Predicted effects of side-chain changes in a minibinder against a DUF98 protein

The target is a DUF98 domain-containing protein from Planctomycetota, and the sequence here may be just one domain of it. The site is made mostly of strands and loops, with a helix also contributing, and it mixes aromatic and aliphatic side chains with plenty of charged ones.

Target sequence: MVGQFDFSSGTSESDVMGQMTSSGDSRVEIRELIDQFYHSPAEHSDLGEFEKQTTVPAPFDTLLDHNAHMTVTVESHHGQSVGVEVHRCRQHENWYSREITLVTSESKKVVQYGIVRLDTMALADEVWRRIESQQTPLGRVLIEHNVLREVQLLGLWKVHAGPSLAALMKCSVGDVTYGRTALIYCDSKPAIELLEIVAPESSLGAPPPGASPLGATS

The starting minibinder, 69 residues long: NGPTLSDYILIPVEALRELYHALKASGLASPEEIEAVNEALKEAAGAHLRQSRREADERAIAKGLRRDQ

A model of the two together, with the target as the first chain:
């Protein structure tokens, strides 16, 4: 007797219970996101070394261990708006990926690194055009356009910064920081995959004068 | 008596997510049930995204075949 899946053509796989076709690959994988811009194990080390975590220490838990948009979270933590800087992007059919940093509008500090992969067909054309323009952080575009969205935390990571991350984050190679993988649903459909890494504590801990760990103005 | 919460575990991704929110808002599910549905959503979302990327690859191949014809 052949098994229950006599047609594994790859095109017939329903998005109901992907377990029957690829049980080990059904989640968003950090390696796949890094692969968008770092194409070998050696290049993965240029970004950093990643260790899966169940929890992360303060203040990183407040920044990462939640189901909210990072744009809002980092703005609240630093007490100012952030802009997006797009360092690289690529597109294949309806799939768009970009490597970014978020930079505070006033102090010009790099506060977050990110890799985004999104399905442009899951977004209204106007929303996609705003994202494609590279003028506004992704989370803010979704909020401003009243996209019915939900953020789902998928994993937490300890990160030892490699040369590429250190250059982009303006920190030192080997600095310890933390990140997350997350998924954004738009109109109840999975749409946006994220790797988000916040600045190391040394960069966070060198705040404007006297700020607390969650400073009101920094 | 209507269906129990366990009668609604297997649904399409979009519908499962909508039911997950209704389930949470209702207060009727245990934390264990909520976590089980959340894990199923993560699995279903990944499968959906992977299938959508497979379909994009197929579209690209079809465009190439049409161009070559």
């Amino acid at each position: 007797m052949v098994g229950q899946f006599d047609f594994s053509s790859g095109t017939s796989e329903s998005d109901v219970m992907g377990q029957m076709t690829s049980s080990g690959d059904s989640r968003v994988e950090i390696r796949e996101l890094i692969d968008q811009f770092y194409h070998s194990p050696a290049e993965h080390s240029d970004l950093g070394e990643f260790e899966k975590q169940t929890t992360v220490p303060a203040p990183f838990d407040t920044l990462l261990d939640h189901n909210a948009h990072m744009t809002v979270t980092v703005e609240s933590h630093h007490g100012q708006s952030v802009g997006v800087e797009v360092h690289r992007c690529r597109q294949h059919e309806n799939w768009y990926s970009r490597e970014i940093t978020l930079v505070t509008s006033e102090s010009k500090k790099v506060v977050q690194y990110g890799i985004v992969r999104l399905d442009t067909m899951a977004l209204a054309d106007e929303v996609w055009r705003r994202i494609e323009s590279q003028q506004t952080p992704l989370g803010r575009v979704l909020i401003e356009h009243n996209v019915l969205r939900e953020v789902q935390l998928l994993g937490l990571w300890k990160v030892h910064a490699g040369p590429s991350l250190a250059a982009l984050m303006k920190c030192s190679v080997g600095d310890v920081t933390y990140g997350r993988t997350a998924l954004i649903y738009c109109d109840s459909k999975p749409a946006i995959e994220l790797l988000e890494i916040v600045a190391p504590e040394s960069s966070l801990g060198a705040p404007p004068p006297g700020a607390s760990p969650l400073g009101a103005t920094s | 008596n209507g269906p129990t919460l366990s009668d609604y575990i297997l649904i399409p991704v979009e519908a499962l997510r909508e039911l997950y929110h209704a389930l949470k808002a209702s207060g009727l599910a245990s934390p264990e049930e909520i976590e089980a549905v959340n894990e199923a959503l993560k699995e279903a979302a990944g499968a959906h995204l992977r299938q959508s990327r497979r379909e994009a690859d197929e579209r690209a191949i079809a465009k190439g075949l049409r161009r070559d014809q």

All structures and binding outcomes here come from prediction, and none has been measured.

The starting binder meets the target with two helices. The first sits by the target's Glu150, Tyr185 and Ser188. The second supplies most of the interface, running from the target's Gln152 and Leu154 past Pro190 and Trp95 to His92 and Glu93. Each step makes one change to the reference, meaning the best design so far, which to begin with is the starting binder.

Step 1 puts threonine in place of Asn38 in the binder's second helix, and relative to the reference this is predicted to bind far worse. Asn38 forms a hydrogen bond with the target's Gln152, whereas the variant cannot be placed on the target with any confidence. A plausible reading is that threonine is too short to stand in for the amide, and its branched side chain is also a mediocre fit for a helix. Asn38 stays.

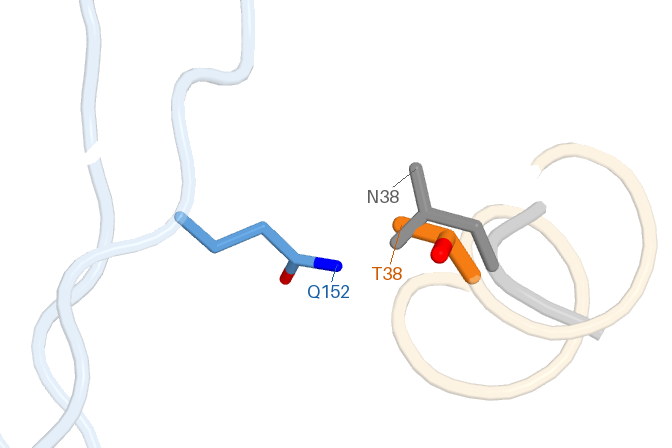
Threonine in place of Asn38 near the target's Gln152, with the variant laid onto the earlier design's pose, the old side chain in gray, the new one in orange and the target in blue. Throughout, dashed lines are the polar contacts of just the one model drawn; the text counts only contacts that most of the models share.

In step 2, when you put proline in place of Arg67 in the binder's C-terminal loop, predicted affinity rises. The arginine has no lasting contact with the target, and the proline only grazes the target's His92. The binder shifts, however, and its neighboring Asp68 gains a salt bridge to the target's Arg90, along with packing and a backbone hydrogen bond to His92. Proline restricts the backbone, so it may help by settling a flexible tail. This variant becomes the reference.

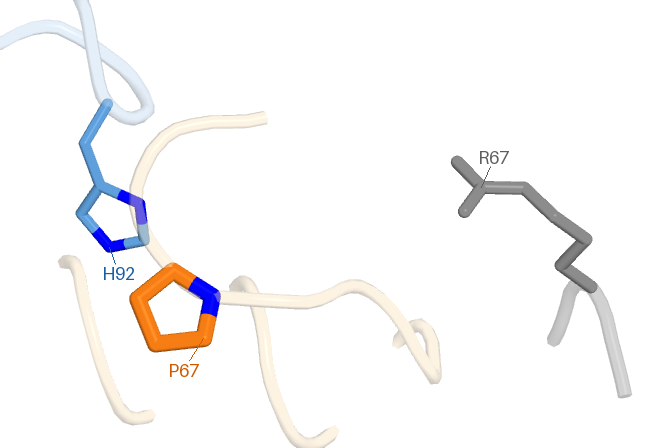
Proline in place of Arg67 near the target's His92, with the old binder laid onto the new pose.

Step 3 assesses asparagine in place of Lys63, late in the second helix, and its computed binding is far weaker than that of the reference. Lys63 makes a salt bridge with the target's Glu93, and the variant has no reliable binding pose. Asparagine is neutral and much shorter, so the likely trouble is the loss of a positive charge that can reach this acidic loop residue. The change is dropped.

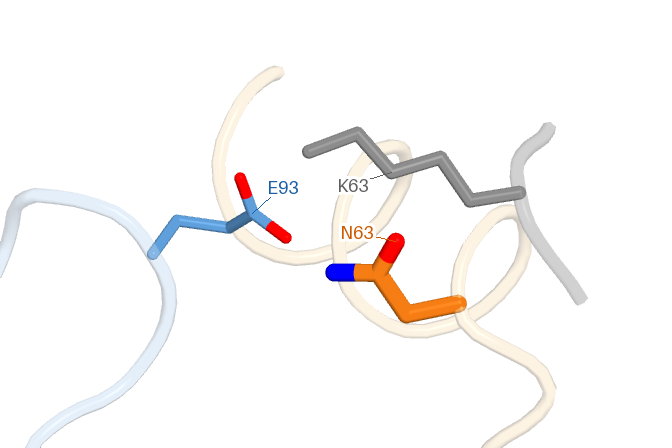
Asparagine in place of Lys63 near the target's Glu93, with the variant laid onto the earlier design's pose.

Step 4, threonine in place of Glu14 in the first helix, is expected to bind about as well as the reference. Both side chains rest against the target's Ser188 and Lys189. The pose moves, adding hydrogen bonds from the binder's Ala47 backbone and Arg50 to the target's backbone from Asp25 to Arg27, but these bring no evident net benefit. The negative charge at position 14 seems dispensable, and the reference is unchanged.

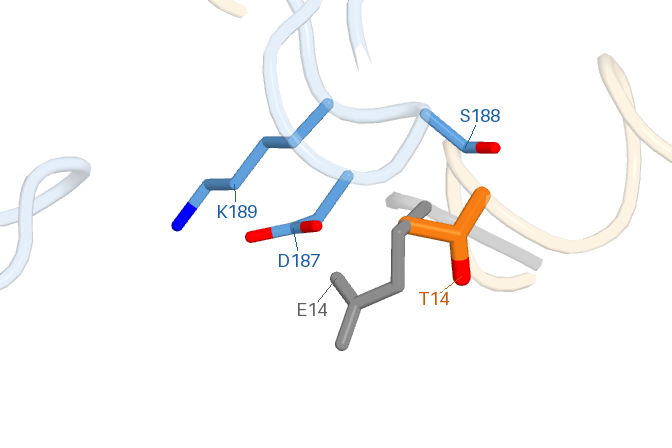
Threonine in place of Glu14, with the target's Asp187, Ser188 and Lys189.

With leucine in place of Arg17 in the first helix, step 5 sees modelled affinity go up. The arginine forms a salt bridge with the target's Glu150 and a hydrogen bond with Tyr185, while lying against Tyr185 and Ser188. Leucine keeps only the packing. As the pose adjusts, the binder's Val13 and Leu41 meet the target's Tyr185, and the binder's His21 settles against Glu150, though its Glu14 leaves the target's Lys189. Nonpolar cover around the tyrosine ring appears to be worth more than the polar bonds given up. Leu17 is carried forward with Pro67.

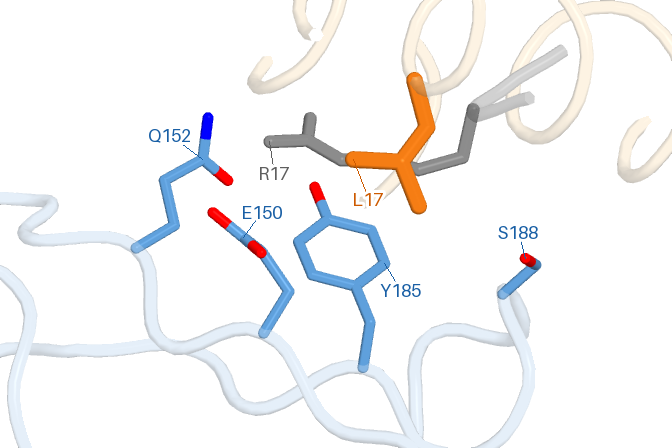
Leucine in place of Arg17, with the target's Glu150, Gln152, Tyr185 and Ser188.

The variant in step 6 has glutamate in place of Leu5, early in the first helix, and its predicted binding is weaker than the reference's. Neither residue holds a contact with the target, so the interface doesn't explain the result. The leucine might support the binder's own fold, but that is a guess. Leu5 is retained.

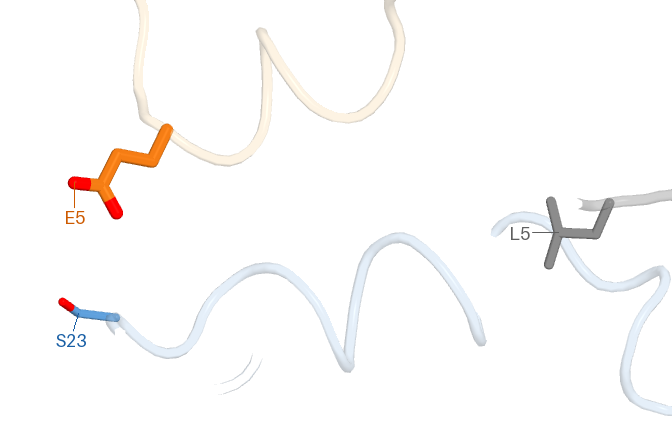
Glutamate in place of Leu5, with the target's Ser23 and the old binder laid onto the new pose.

Compared with the reference, step 7's variant with proline in place of Ile9 is predicted to bind about the same. This first-helix position makes no consistent contact with the target before or after. Proline often disrupts a helix because it lacks a backbone amide hydrogen, yet no clear penalty shows here. The reference keeps Ile9.

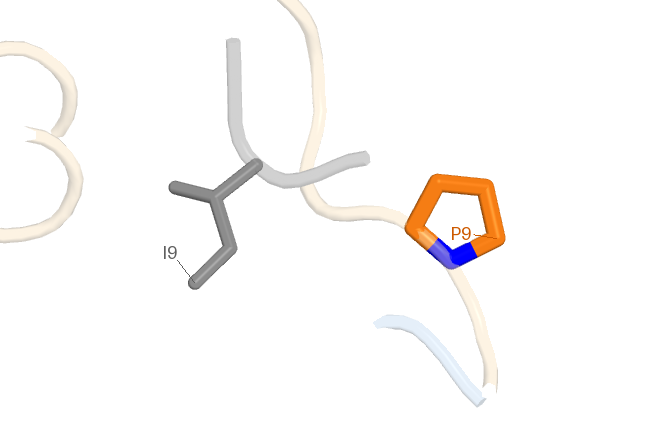
Proline in place of Ile9, with the old binder laid onto the new pose and no target residue near enough to draw.

When you put leucine in place of Arg53 in the second helix, as step 8 does, expected affinity holds. The arginine forms salt bridges with the target's Glu32 and Glu193 and lies against Trp95 and Arg117, the latter an unfavorable pairing of like charges. Leucine preserves the packing while removing both the attraction and the repulsion, which may roughly cancel. The change is not carried forward.

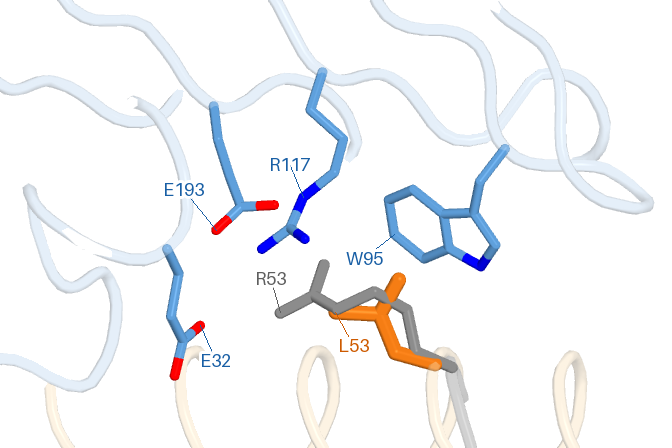
Leucine in place of Arg53, with the target's Glu32, Trp95, Arg117 and Glu193.

Step 9 looks at arginine in place of Asp68 in the binder's tail, and computed binding is on par with the reference. Aspartate's salt bridge to the target's Arg90 and its contacts with His92 disappear, and arginine finds no stable partner. That suggests these tail contacts contribute little, and that the benefit of the binder's Pro67 may not depend on them. Asp68 remains.

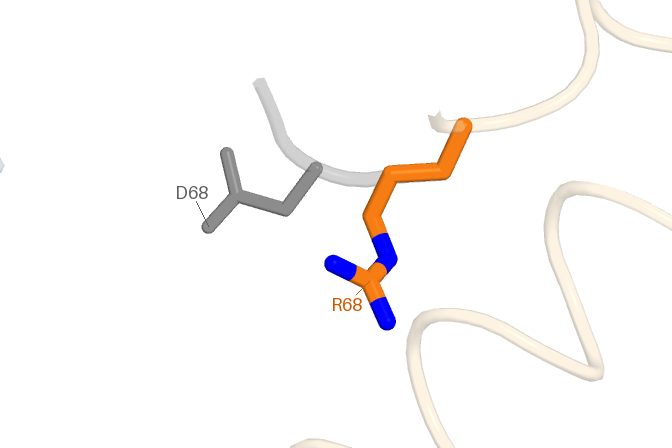
Arginine in place of Asp68, with the old binder laid onto the new pose and no target residue within drawing range.

Step 10 puts tyrosine in place of His48, midway along the second helix, and this is predicted to bind better than the reference. Histidine rests on the target's Pro190, while tyrosine covers both Pro190 and Lys189. The binder's Val13 loses its contact with the target's Tyr185. Aromatic rings pack well against proline and the hydrocarbon stretch of lysine, so the larger ring plausibly fits this loop edge better. Tyr48 joins Leu17 and Pro67 in the reference.

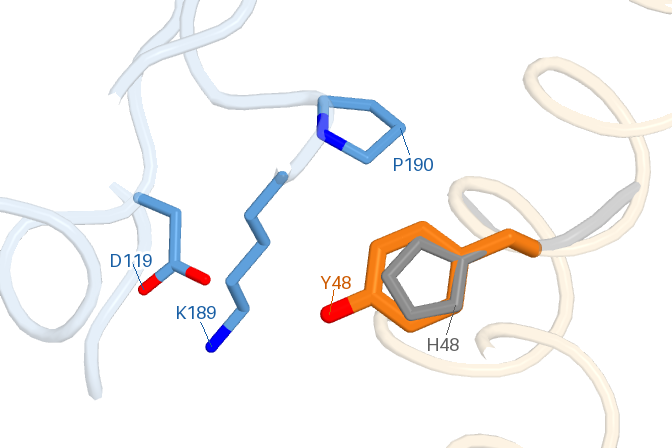
Tyrosine in place of His48, with the target's Asp119, Lys189 and Pro190.

In step 11, threonine goes in place of Glu14 again, now in the updated reference, and predicted affinity stays about level. Either residue merely brushes the target's Ser188. As in step 4, the position looks peripheral, and Glu14 is left as it is.

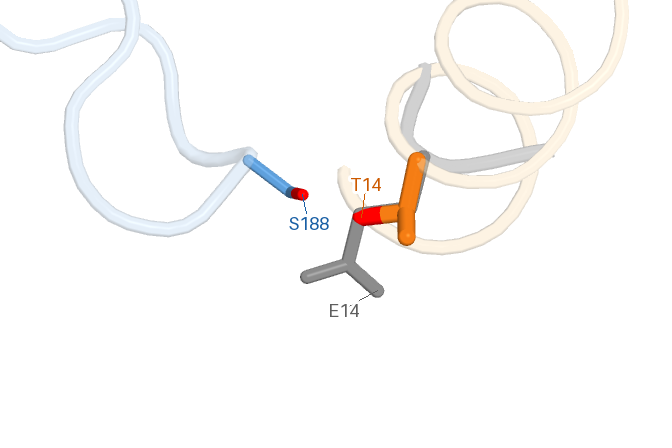
Threonine in place of Glu14, with the target's Ser188.

For step 12 the variant carries arginine in place of Lys63, and its modelled binding roughly matches the reference. The salt bridge to the target's Glu93 survives. Elsewhere, the binder's Arg59 loses its own bridge to that glutamate, and its Leu17 picks up the target's Glu150. Taken with the asparagine result, this suggests that position 63 needs a long, positive side chain and that either one will do. Lys63 stays.

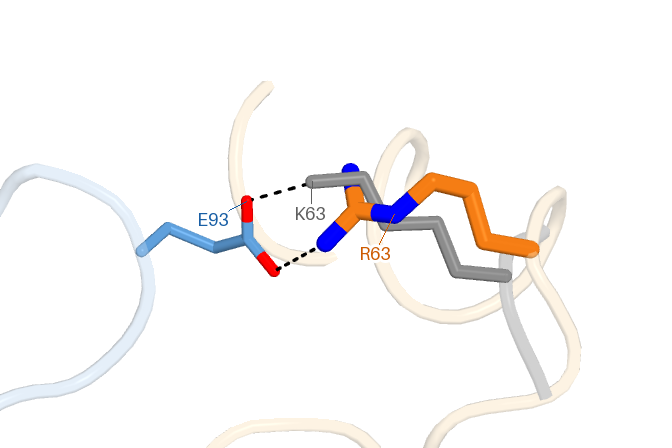
Arginine in place of Lys63, with the target's Glu93.

Against the reference, step 13's variant with glutamate in place of Tyr48 is expected to bind worse. Glutamate still touches the target's Pro190 but no longer Lys189. The binder's Leu10 also comes off that lysine, and its Arg53 loses the salt bridge to the target's Glu32, although its Val13 regains the target's Tyr185. You might expect an acid to pair with the nearby lysine, but no such bridge appears, and the missing ring is the likelier influence. The change is dropped.

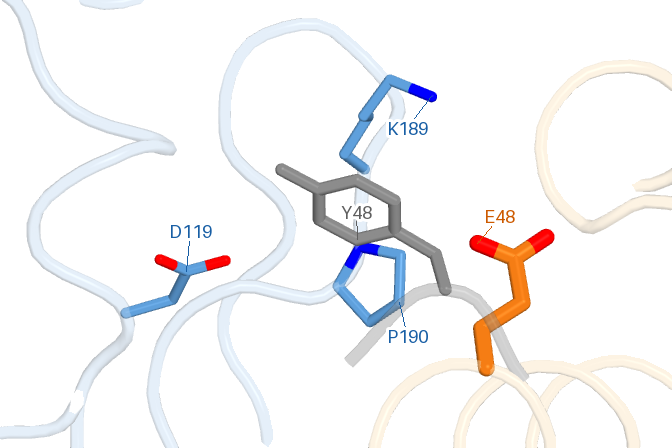
Glutamate in place of Tyr48, with the target's Asp119, Lys189 and Pro190.

Put isoleucine in place of Lys42 in the second helix, as in step 14, and computed affinity is essentially unchanged. Both residues lean on the target's Leu154, while the binder's Leu49 loses touch with the target's Leu183. Lysine presumably works here through its hydrocarbon portion, which isoleucine can replace. The reference keeps Lys42.

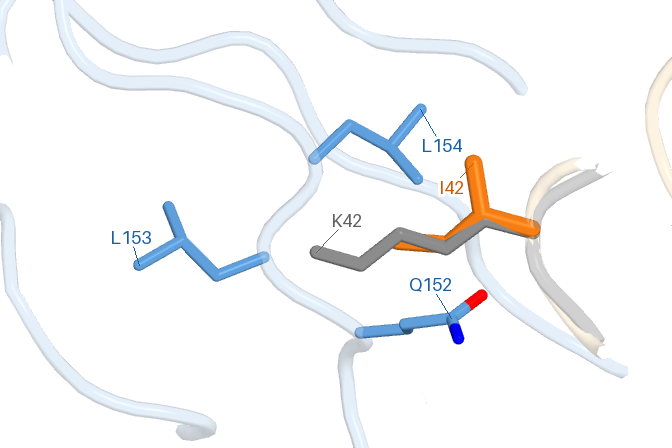
Isoleucine in place of Lys42, with the target's Gln152, Leu153 and Leu154.

Step 15 assesses tryptophan in place of Ser52 in the second helix, and predicted binding is much weaker than that of the reference. Serine only skims the target's Trp95, whereas tryptophan presses on Trp95 and Asp119 and hydrogen-bonds to the latter. The pose shifts, bringing the binder's Leu17 and Leu41 against the target's Glu150 and Gln152, respectively. Meanwhile the binder's Leu49, Ala56 and Asp57 lose their respective contacts with the target's Trp95, Glu93 and His92. The bulky ring seems to gain its own contacts by levering this stretch of helix out of position. Ser52 is retained.

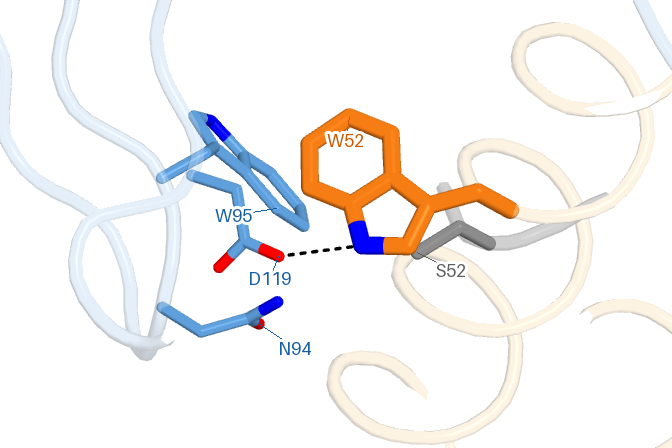
Tryptophan in place of Ser52, with the target's Asn94, Trp95 and Asp119.

Step 16, glutamine in place of Tyr48, is predicted to bind less well than the reference. Like glutamate, it keeps the target's Pro190 and loses Lys189. The binder's Leu10, His21 and Leu49 stop packing against the target's Lys189, Glu150 and Leu183, respectively, while its Val13 returns to the target's Tyr185. Since a neutral side chain also falls short, the loss of the tyrosine ring fits both results better than charge does. Tyr48 stays.

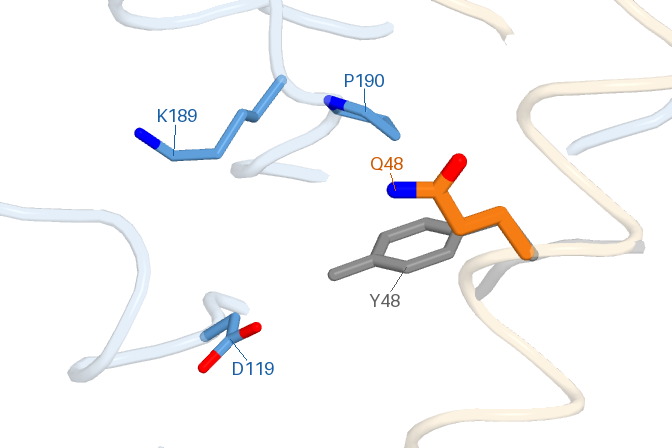
Glutamine in place of Tyr48, with the target's Asp119, Lys189 and Pro190.

The best design overall is the one from step 10, with leucine in place of Arg17, tyrosine in place of His48 and proline in place of Arg67. It is predicted to bind far better than the starting binder, and its interface is modelled with confidence.

Its sequence: NGPTLSDYILIPVEALLELYHALKASGLASPEEIEAVNEALKEAAGAYLRQSRREADERAIAKGLRPDQ

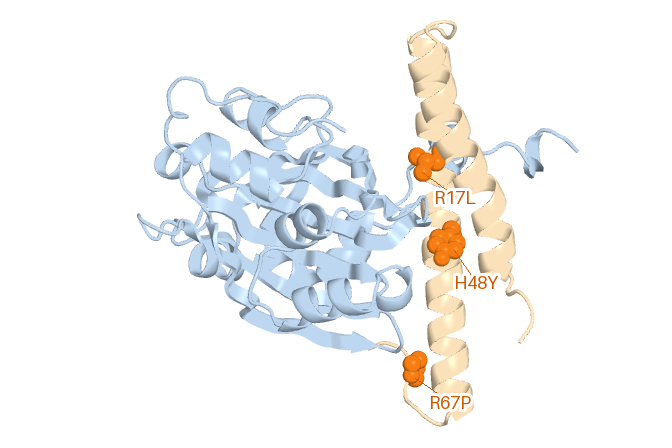
The whole final complex, with the target in pale blue, the binder in pale orange and the binder's changed side chains, Leu17, Tyr48 and Pro67, as orange spheres.

For this target, the predictions favor nonpolar and aromatic packing over its Tyr185, Lys189 and Pro190, supplied by leucine at binder position 17 and tyrosine at 48. The binder's Leu41, Ala45 and Leu49 share that surface, though none is varied here. On either side, the predictions favor polar anchors: asparagine at 38 for the target's Gln152, and lysine or arginine at 63 for its Glu93. Proline is preferred at 67 in the tail, while binder positions 9, 14, 42, 53 and 68 tolerate the changes tried, even where salt bridges are lost. The predictions argue against threonine at 38, a short neutral residue at 63, glutamate or glutamine at 48, glutamate at 5, and a side chain as bulky as tryptophan at 52, where a small residue appears to let the helix lie against the target's Trp95.